Q: A leucine on one helix of bacterial large ribosomal subunit protein uL6 sits in a nonpolar patch, with charged residues elsewhere in the site. What does such a surface ask of a 69-residue minibinder?

The target sequence is: MSRIGKKPIPVAVGTEVTISDGVIQVKGKNGELSFEHHPNIEVVWNDSDRVVQVSRPNDQPQNRALHGLTRALIANMVEGVNEPFVRKLEIQGVGYQATLNGKELALQVGFANTVRLPVPENVSCELPNSTSIVVKSTDKQAVGQFAANIRRVRPPEPYKGKGIRYEGEQVRRKSGKAFGS

The starting binder is: NKQKRELLFAVAELFKDYYNDPDVDPENDEEDREYLKELANLYFEIADGFYDEEIIEMREYLRKFLKRR

The two are predicted to dock like this:
Amino acid sequence: MSRIGKKPIPVAVGTEVTISDGVIQVKGKNGELSFEHHPNIEVVWNDSDRVVQVSRPNDQPQNRALHGLTRALIANMVEGVNEPFVRKLEIQGVGYQATLNGKELALQVGFANTVRLPVPENVSCELPNSTSIVVKSTDKQAVGQFAANIRRVRPPEPYKGKGIRYEGEQVRRKSGKAFGS
Amino acid sequence: NKQKRELLFAVAELFKDYYNDPDVDPENDEEDREYLKELANLYFEIADGFYDEEIIEMREYLRKFLKRR
């Protein structure tokens, strides 16, 4: 229950926290984020300890859940503005590749047509090479969502692993026993 | 609805991180179990009206967790 939700959120030196009228604003070297928290939850900046303290008014079930959620969101904000969240994807398959034209990611992954995905304004997309995709943002949800949208275009198939996967993703294998068919 | 999607992502991540913490034992610790149940219920409340594949999958996962008890 409570031990993780009650821990204060440490804030690195150089990251600025402002709390006013139910809104927390966090500014770091990589950007700024703001969040209007639920009115039941108290959010306090402790300047001397450089922590954000998140408190609930009581132990009613709804407030316990809201407390944990609010803390998790603020922790993500504090981390993201200081060091962006990164998700890396790999493309497997002969002739499969990605290209990037401004804010449009083009995927050639075995369909008759090229699949084109718009890169969200708050997301940075880079291609170190034609089969590696790097997604970055201060917004953890935005990184995860765009990375998932990319992978969904052609998820890895279970035999040769052709498709788009997260870096280090353990692809569920139906082993090479297709030879024994 | 962007704000609700951010909330759903955060609740799901919080649930998974807590559930997979080696110090957490919902089968033998009532506080751990109740907290996870509270997170699951919050997810259901926020997810009402959403039909995204990831949200549907998470709702089913959480539904199975609630039925264990």
């Amino acid at each position: 229950m409570s031990r993780i939700g009650k821990k204060p959120i440490p804030v690195a030196v150089g990251t600025e926290v402002t709390i006013s009228d139910g809104v927390i604003q966090v500014k770091g070297k990589n950007g700024e984020l703001s969040f209007e928290h639920h009115p039941n939850i108290e959010v306090v900046w402790n300047d001397s300890d450089r922590v954000v303290q998140v408190s609930r008014p009581n132990d009613q079930p709804q407030n316990r859940a809201l407390h944990g959620l609010t803390r998790a969101l603020i922790a993500n904000m504090v981390e993201g503005v200081n060091e962006p969240f990164v998700r890396k994807l790999e493309i497997q398959g002969v002739g499969y590749q990605a290209t990037l034209n401004g804010k449009e990611l083009a995927l050639q992954v075995g369909f008759a047509n090229t699949v084109r995905l718009p890169v969200p304004e708050n997301v940075s997309c880079e291609l170190p090479n034609s089969t590696s995709i790097v997604v970055k943002s201060t917004d953890k949800q935005a990184v995860g969502q765009f990375a998932a949208n990319i992978r969904r275009v052609r998820p890895p198939e279970p035999y040769k692993g052709k498709g788009i996967r997260y870096e280090g993703e353990q692809v569920r294998r139906k082993s090479g026993k297709a030879f024994g068919s | 609805n962007k704000q609700k999607r951010e909330l759903l992502f955060a609740v799901a991540e919080l649930f998974k991180d807590y559930y997979n913490d080696p110090d957490v034992d919902p089968e033998n610790d009532e506080e751990d179990r109740e907290y996870l149940k509270e997170l699951a219920n919050l997810y259901f409340e926020i997810a009402d009206g959403f039909y995204d594949e990831e949200i549907i999958e998470m709702r089913e996962y959480l539904r199975k967790f609630l039925k264990r008890r």

A: That leucine is the target's L69, and the binder meets it with L7 and V11 from helix 1 and L42 from helix 2. Every structure and outcome here is computed, and none is measured.

Q: The first round is Y18M, in the binder's helix 1. How does it fare?

A: The predicted effect is negative, so the start remains the working design. Y18 has no consistent partner on the target in this model, yet with methionine the binder cannot be placed reliably. The contacts don't explain why losing the aromatic ring matters.

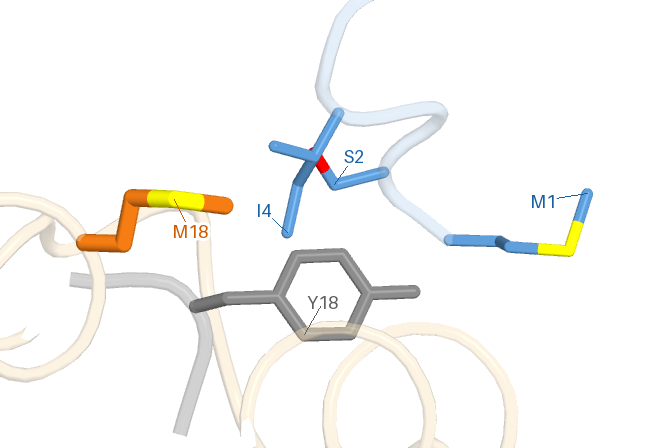
Y18M near target M1, S2 and I4, with the old side chain in gray, the new one in orange and target residues in blue. Only one of the repeated predictions is pictured each time, with dashes for its possible hydrogen bonds; the text follows the consensus of the predictions, so the two can differ.

Q: What about L7A, in the same helix?

A: It gives a far better predicted binder and is carried forward. Alanine still touches the target's L69, as leucine did, and the binder's E38 gains a contact with target Q62. A lone methyl group may let the helix settle against L69 where a larger side chain crowds it.

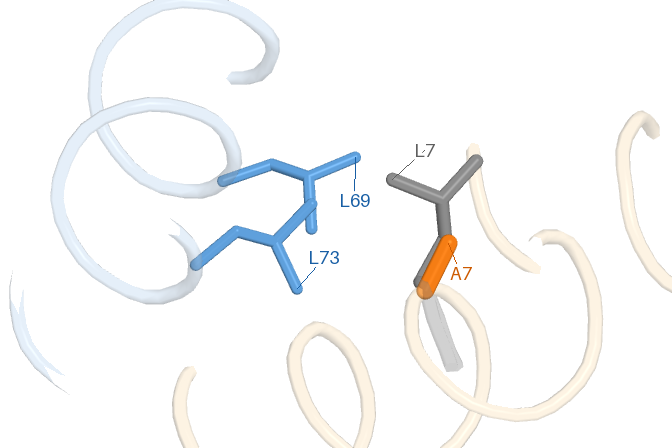
L7A shown with target L69 and L73.

Q: And L39F, in helix 2?

A: That edit is computed to be unfavorable, and L39 stays. Either side chain rests against the target's A65, but with phenylalanine the binder's L14 loses touch with target G68. The rigid, bulkier ring may prop the binder away from that helix.

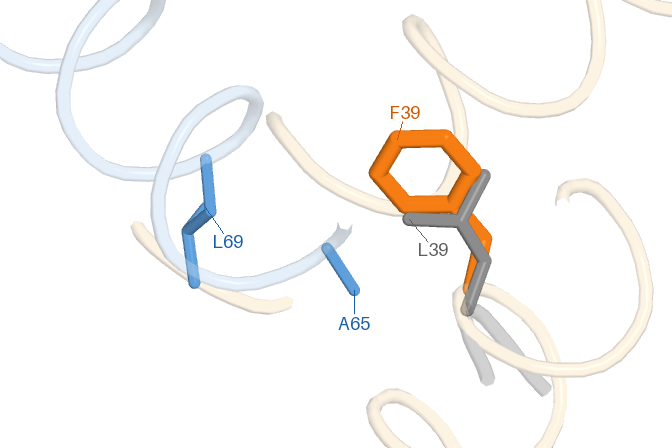
L39F beside target A65 and L69.

Q: What does E38D do, one position earlier?

A: The predicted effect is positive, so D38 joins A7 in the working design. Going into this round, E38 lies against the target's P61 and Q62. Aspartate keeps the P61 contact and forms a salt bridge with target R64, suggesting that the shorter side chain positions the same negative charge more suitably. Elsewhere, binder Y35 picks up target I4, while binder L14 gives up a contact with L69.

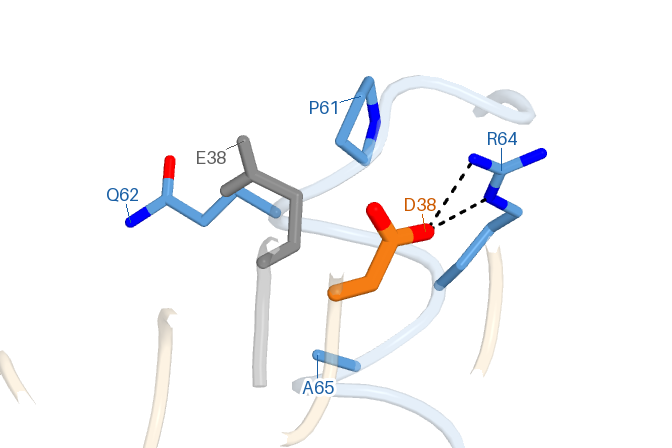
E38D among target P61, Q62, R64 and A65.

Q: How does F9W, in helix 1, compare?

A: This variant is a poorer predicted binder and is set aside. F9 lies across the target's K140, Q141 and G144, whereas tryptophan retains only Q141. The contact between binder Y35 and target I4 also goes, as does the salt bridge from binder E53 to target R152. Perhaps the larger ring shifts how this version of the binder sits.

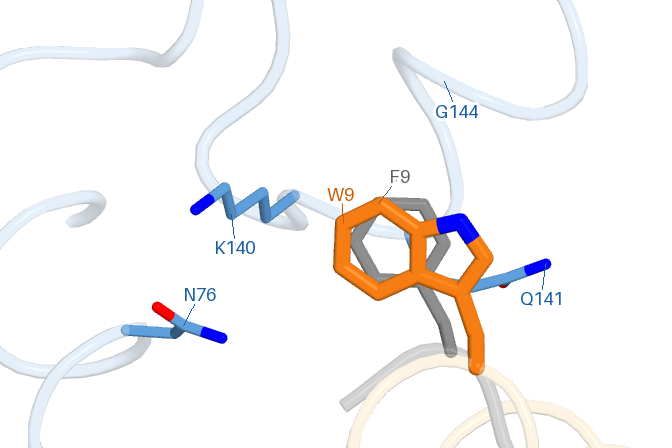
F9W with target N76, K140, Q141 and G144.

Q: What comes of E6D, also in helix 1?

A: The prediction is essentially unchanged, and the working design keeps E6. Both acids touch the target's Q141 and sit close to its negatively charged D139. Shortening the side chain leaves that pairing of like charges in place.

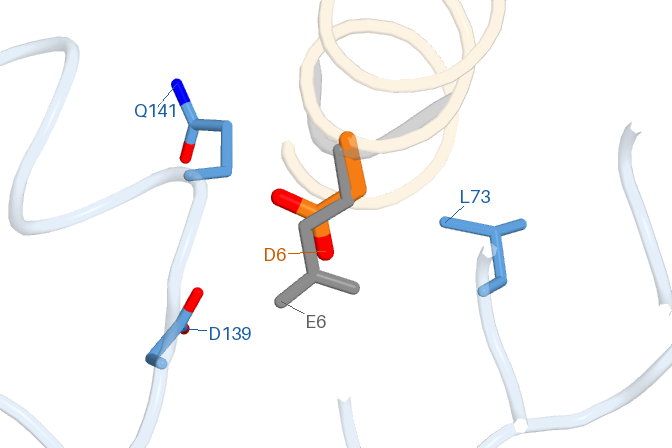
E6D near target L73, D139 and Q141.

Q: And D32Q, in helix 2?

A: Its predicted effect is negative, so it is dropped. D32 only grazes the target's R3, and glutamine finds no lasting partner. Removing a negative charge near an arginine could cost some longer-range attraction, though so faint a contact is thin evidence.

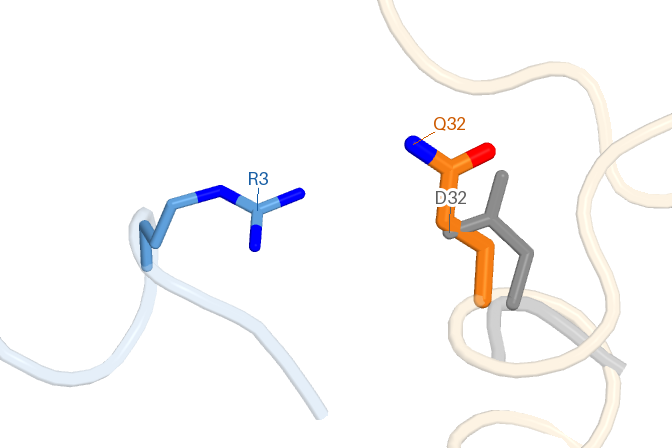
D32Q shown with target R3.

Q: This round combines edits in helix 1 and a loop, E6F+D52N. What happens?

A: The pair is computed to be strongly unfavorable, and neither is kept. F6 still touches the target's Q141 and removes the like charge beside D139, but offers that acid no polar partner. N52 loses the marginal contact D52 has with target Q145. The binder's K2 also loses its salt bridge to D139, and its Y35 moves from target I4 to S2. The damage can't be assigned to either edit alone.

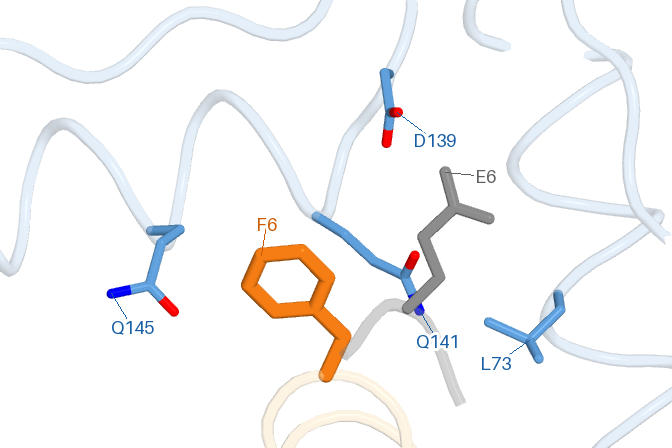
E6F with target L73, D139, Q141 and Q145.

Q: What is the result of V11F, in helix 1?

A: It makes a much poorer predicted binder, leaving the working design as it is. Valine sits against the target's L69, while the phenylalanine variant has no dependable modelled placement. A plausible reading is that the space beside L69 cannot take an aromatic ring.

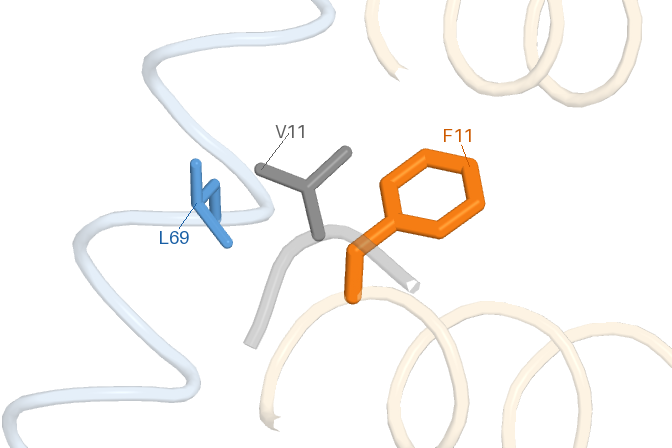
V11F beside target L69.

Q: How about E6R+V11L, both in helix 1?

A: Together they give a better predicted binder, and both enter the working design. R6 keeps the contact with target Q141 and replaces the like-charge pairing with a salt bridge to D139, while binder K2 loses its own bridge to that acid. L11 meets the target's L69, as valine did. Complementary charge and a slightly longer, flexible aliphatic side chain could each help, but neither edit is tested alone.

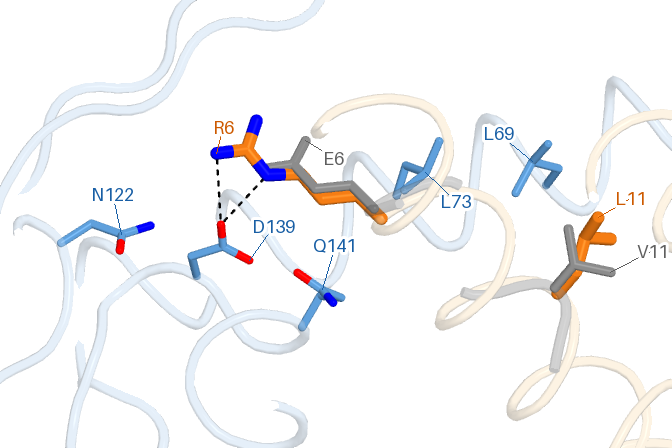
E6R+V11L with target L69, L73, N122, D139 and Q141.

Q: What does R5K, in the same helix, change?

A: The predicted effect is neutral, and R5 stays. Arginine lies along the target's Q141, which lysine only brushes. Either that contact contributes little, or keeping the positive charge is enough.

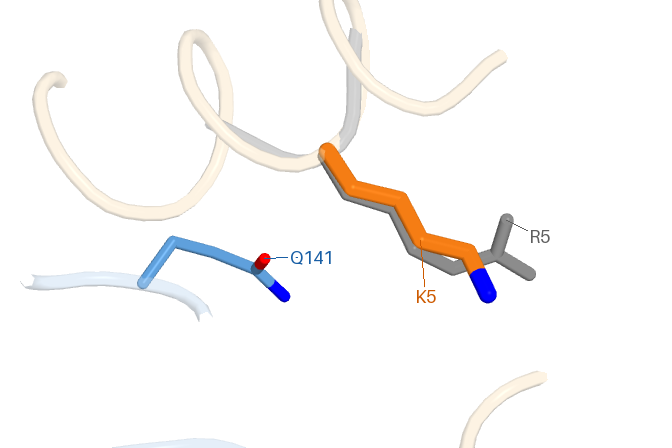
R5K near target Q141.

Q: How does F9W fare now that the working design carries R6 and L11?

A: It is computed to be about even, so F9 is retained. Phenylalanine touches the target's K140 and Q141, while tryptophan leaves K140 and spreads over Q141, G144 and Q145. The losses elsewhere that accompany the earlier F9W round don't appear, so the cost of the larger ring seems to depend on its neighbors.

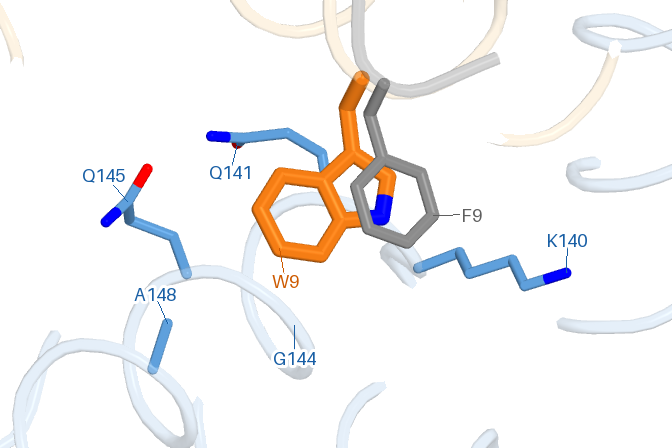
F9W among target K140, Q141, G144, Q145 and A148.

Q: And L14K+E53D, in helices 1 and 3?

A: The predicted effect is strongly negative, and both edits are discarded. K14 touches the target's G68 as leucine does, but brings a positive charge close to target R71. D53 preserves the salt bridge with target R152 while losing the snug side-chain contact that E53 makes there. Repulsion, the cost of partly burying a lysine and the shorter acid are all possible causes, and this round can't separate them.

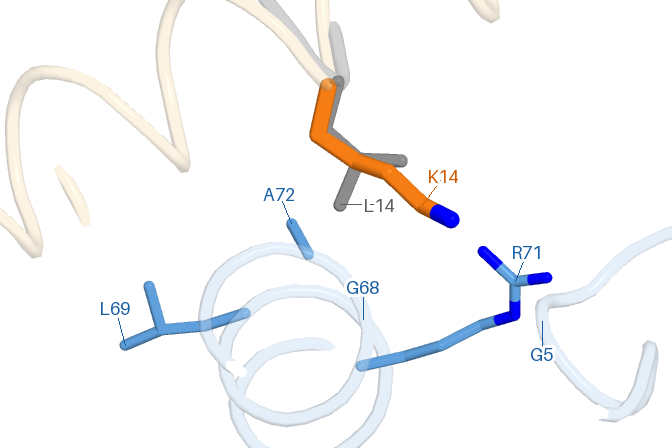
L14K with target G5, G68, L69, R71 and A72.

Q: What about A7I+D38W, in helices 1 and 2?

A: That variant is a far poorer predicted binder, so A7 and D38 remain. Isoleucine reaches the target's F35 as well as L69. Tryptophan keeps target P61 and adds Q62, but forfeits the salt bridge with R64. Binder E34 and Y35 gain contacts with target P61 and A65 respectively, while binder L42 comes off L69. Renewed crowding at position 7 would fit the L7A result, though the lost charge pair may matter as much. Added contacts evidently need not mean a better fit.

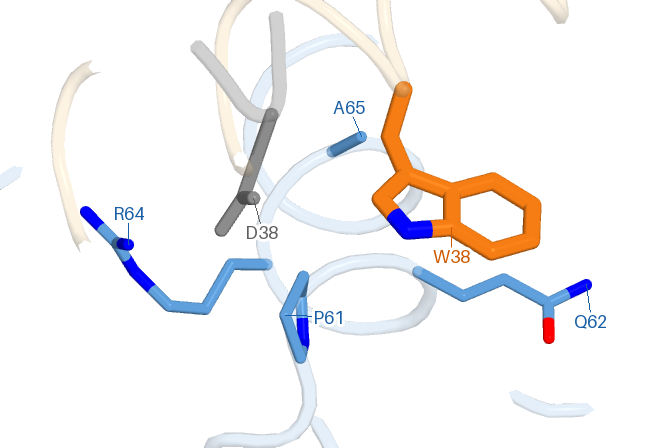
D38W among target P61, Q62, R64 and A65.

Q: How does F9L, in helix 1, turn out?

A: Predicted binding is about the same, and the working design keeps F9. Leucine covers the target's K140 and Q141 just as phenylalanine does, so an aromatic ring appears dispensable here. Binder R6 and E53 fit less closely against target D139 and R152 respectively, at no evident cost.

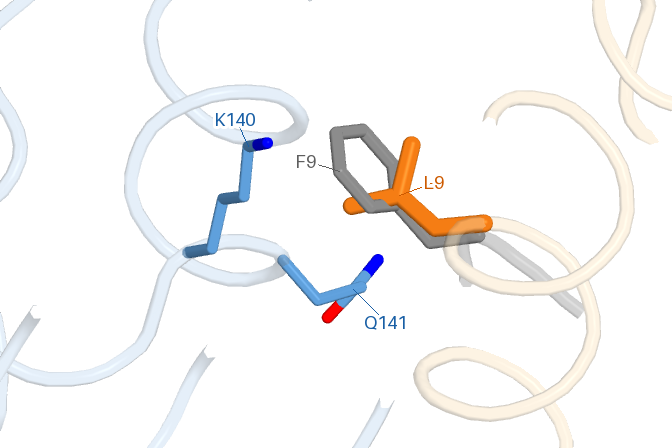
F9L beside target K140 and Q141.

Q: Which design comes out best overall?

A: The one carrying E6R+L7A+V11L+E38D. It is a far better predicted binder than the start, and its interface is modelled with confidence.

Its sequence is: NKQKRRALFALAELFKDYYNDPDVDPENDEEDREYLKDLANLYFEIADGFYDEEIIEMREYLRKFLKRR

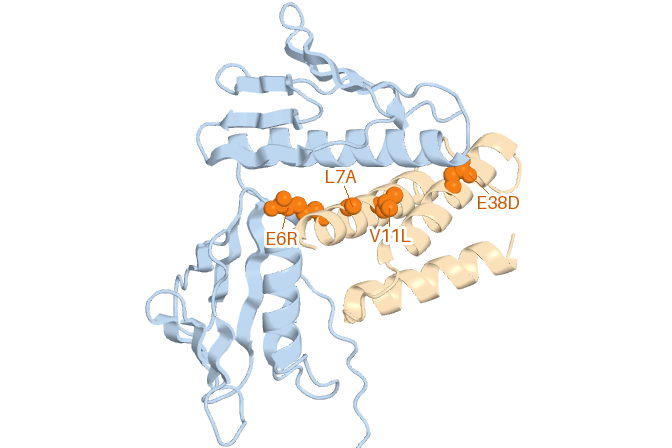
The whole final complex, with the target in pale blue, the binder in pale orange and the side chains that differ from the start as orange spheres.

Q: So what does this target want from a binder?

A: The predictions favor a closely fitted aliphatic core over the target's A65, L66, G68, L69 and L73. The binder supplies it with a small residue at position 7, the clearest single gain, along with A10, L11, L14, L39 and L42. At position 9, phenylalanine or leucine serves about equally against target K140 and Q141. In the final model, binder Y18, E31 and Y35 meet the target's N-terminal stretch.

Around that core, they favor complementary charges: aspartate at binder position 38 for target R64, and arginine at 6 for target D139, the latter supported only in company with L11. Binder E13 pairs with target K140, and binder E53 and E54 with target R152.

They weigh against phenylalanine at binder positions 11 and 39 and against Y18M and D32Q, while tryptophan at 9 is neutral at best. With the evidence coming only from paired edits, they also disfavor added bulk at 7 and 38, lysine at 14 with a shortened acid at 53, and phenylalanine at 6 with the loss of the charge at 52.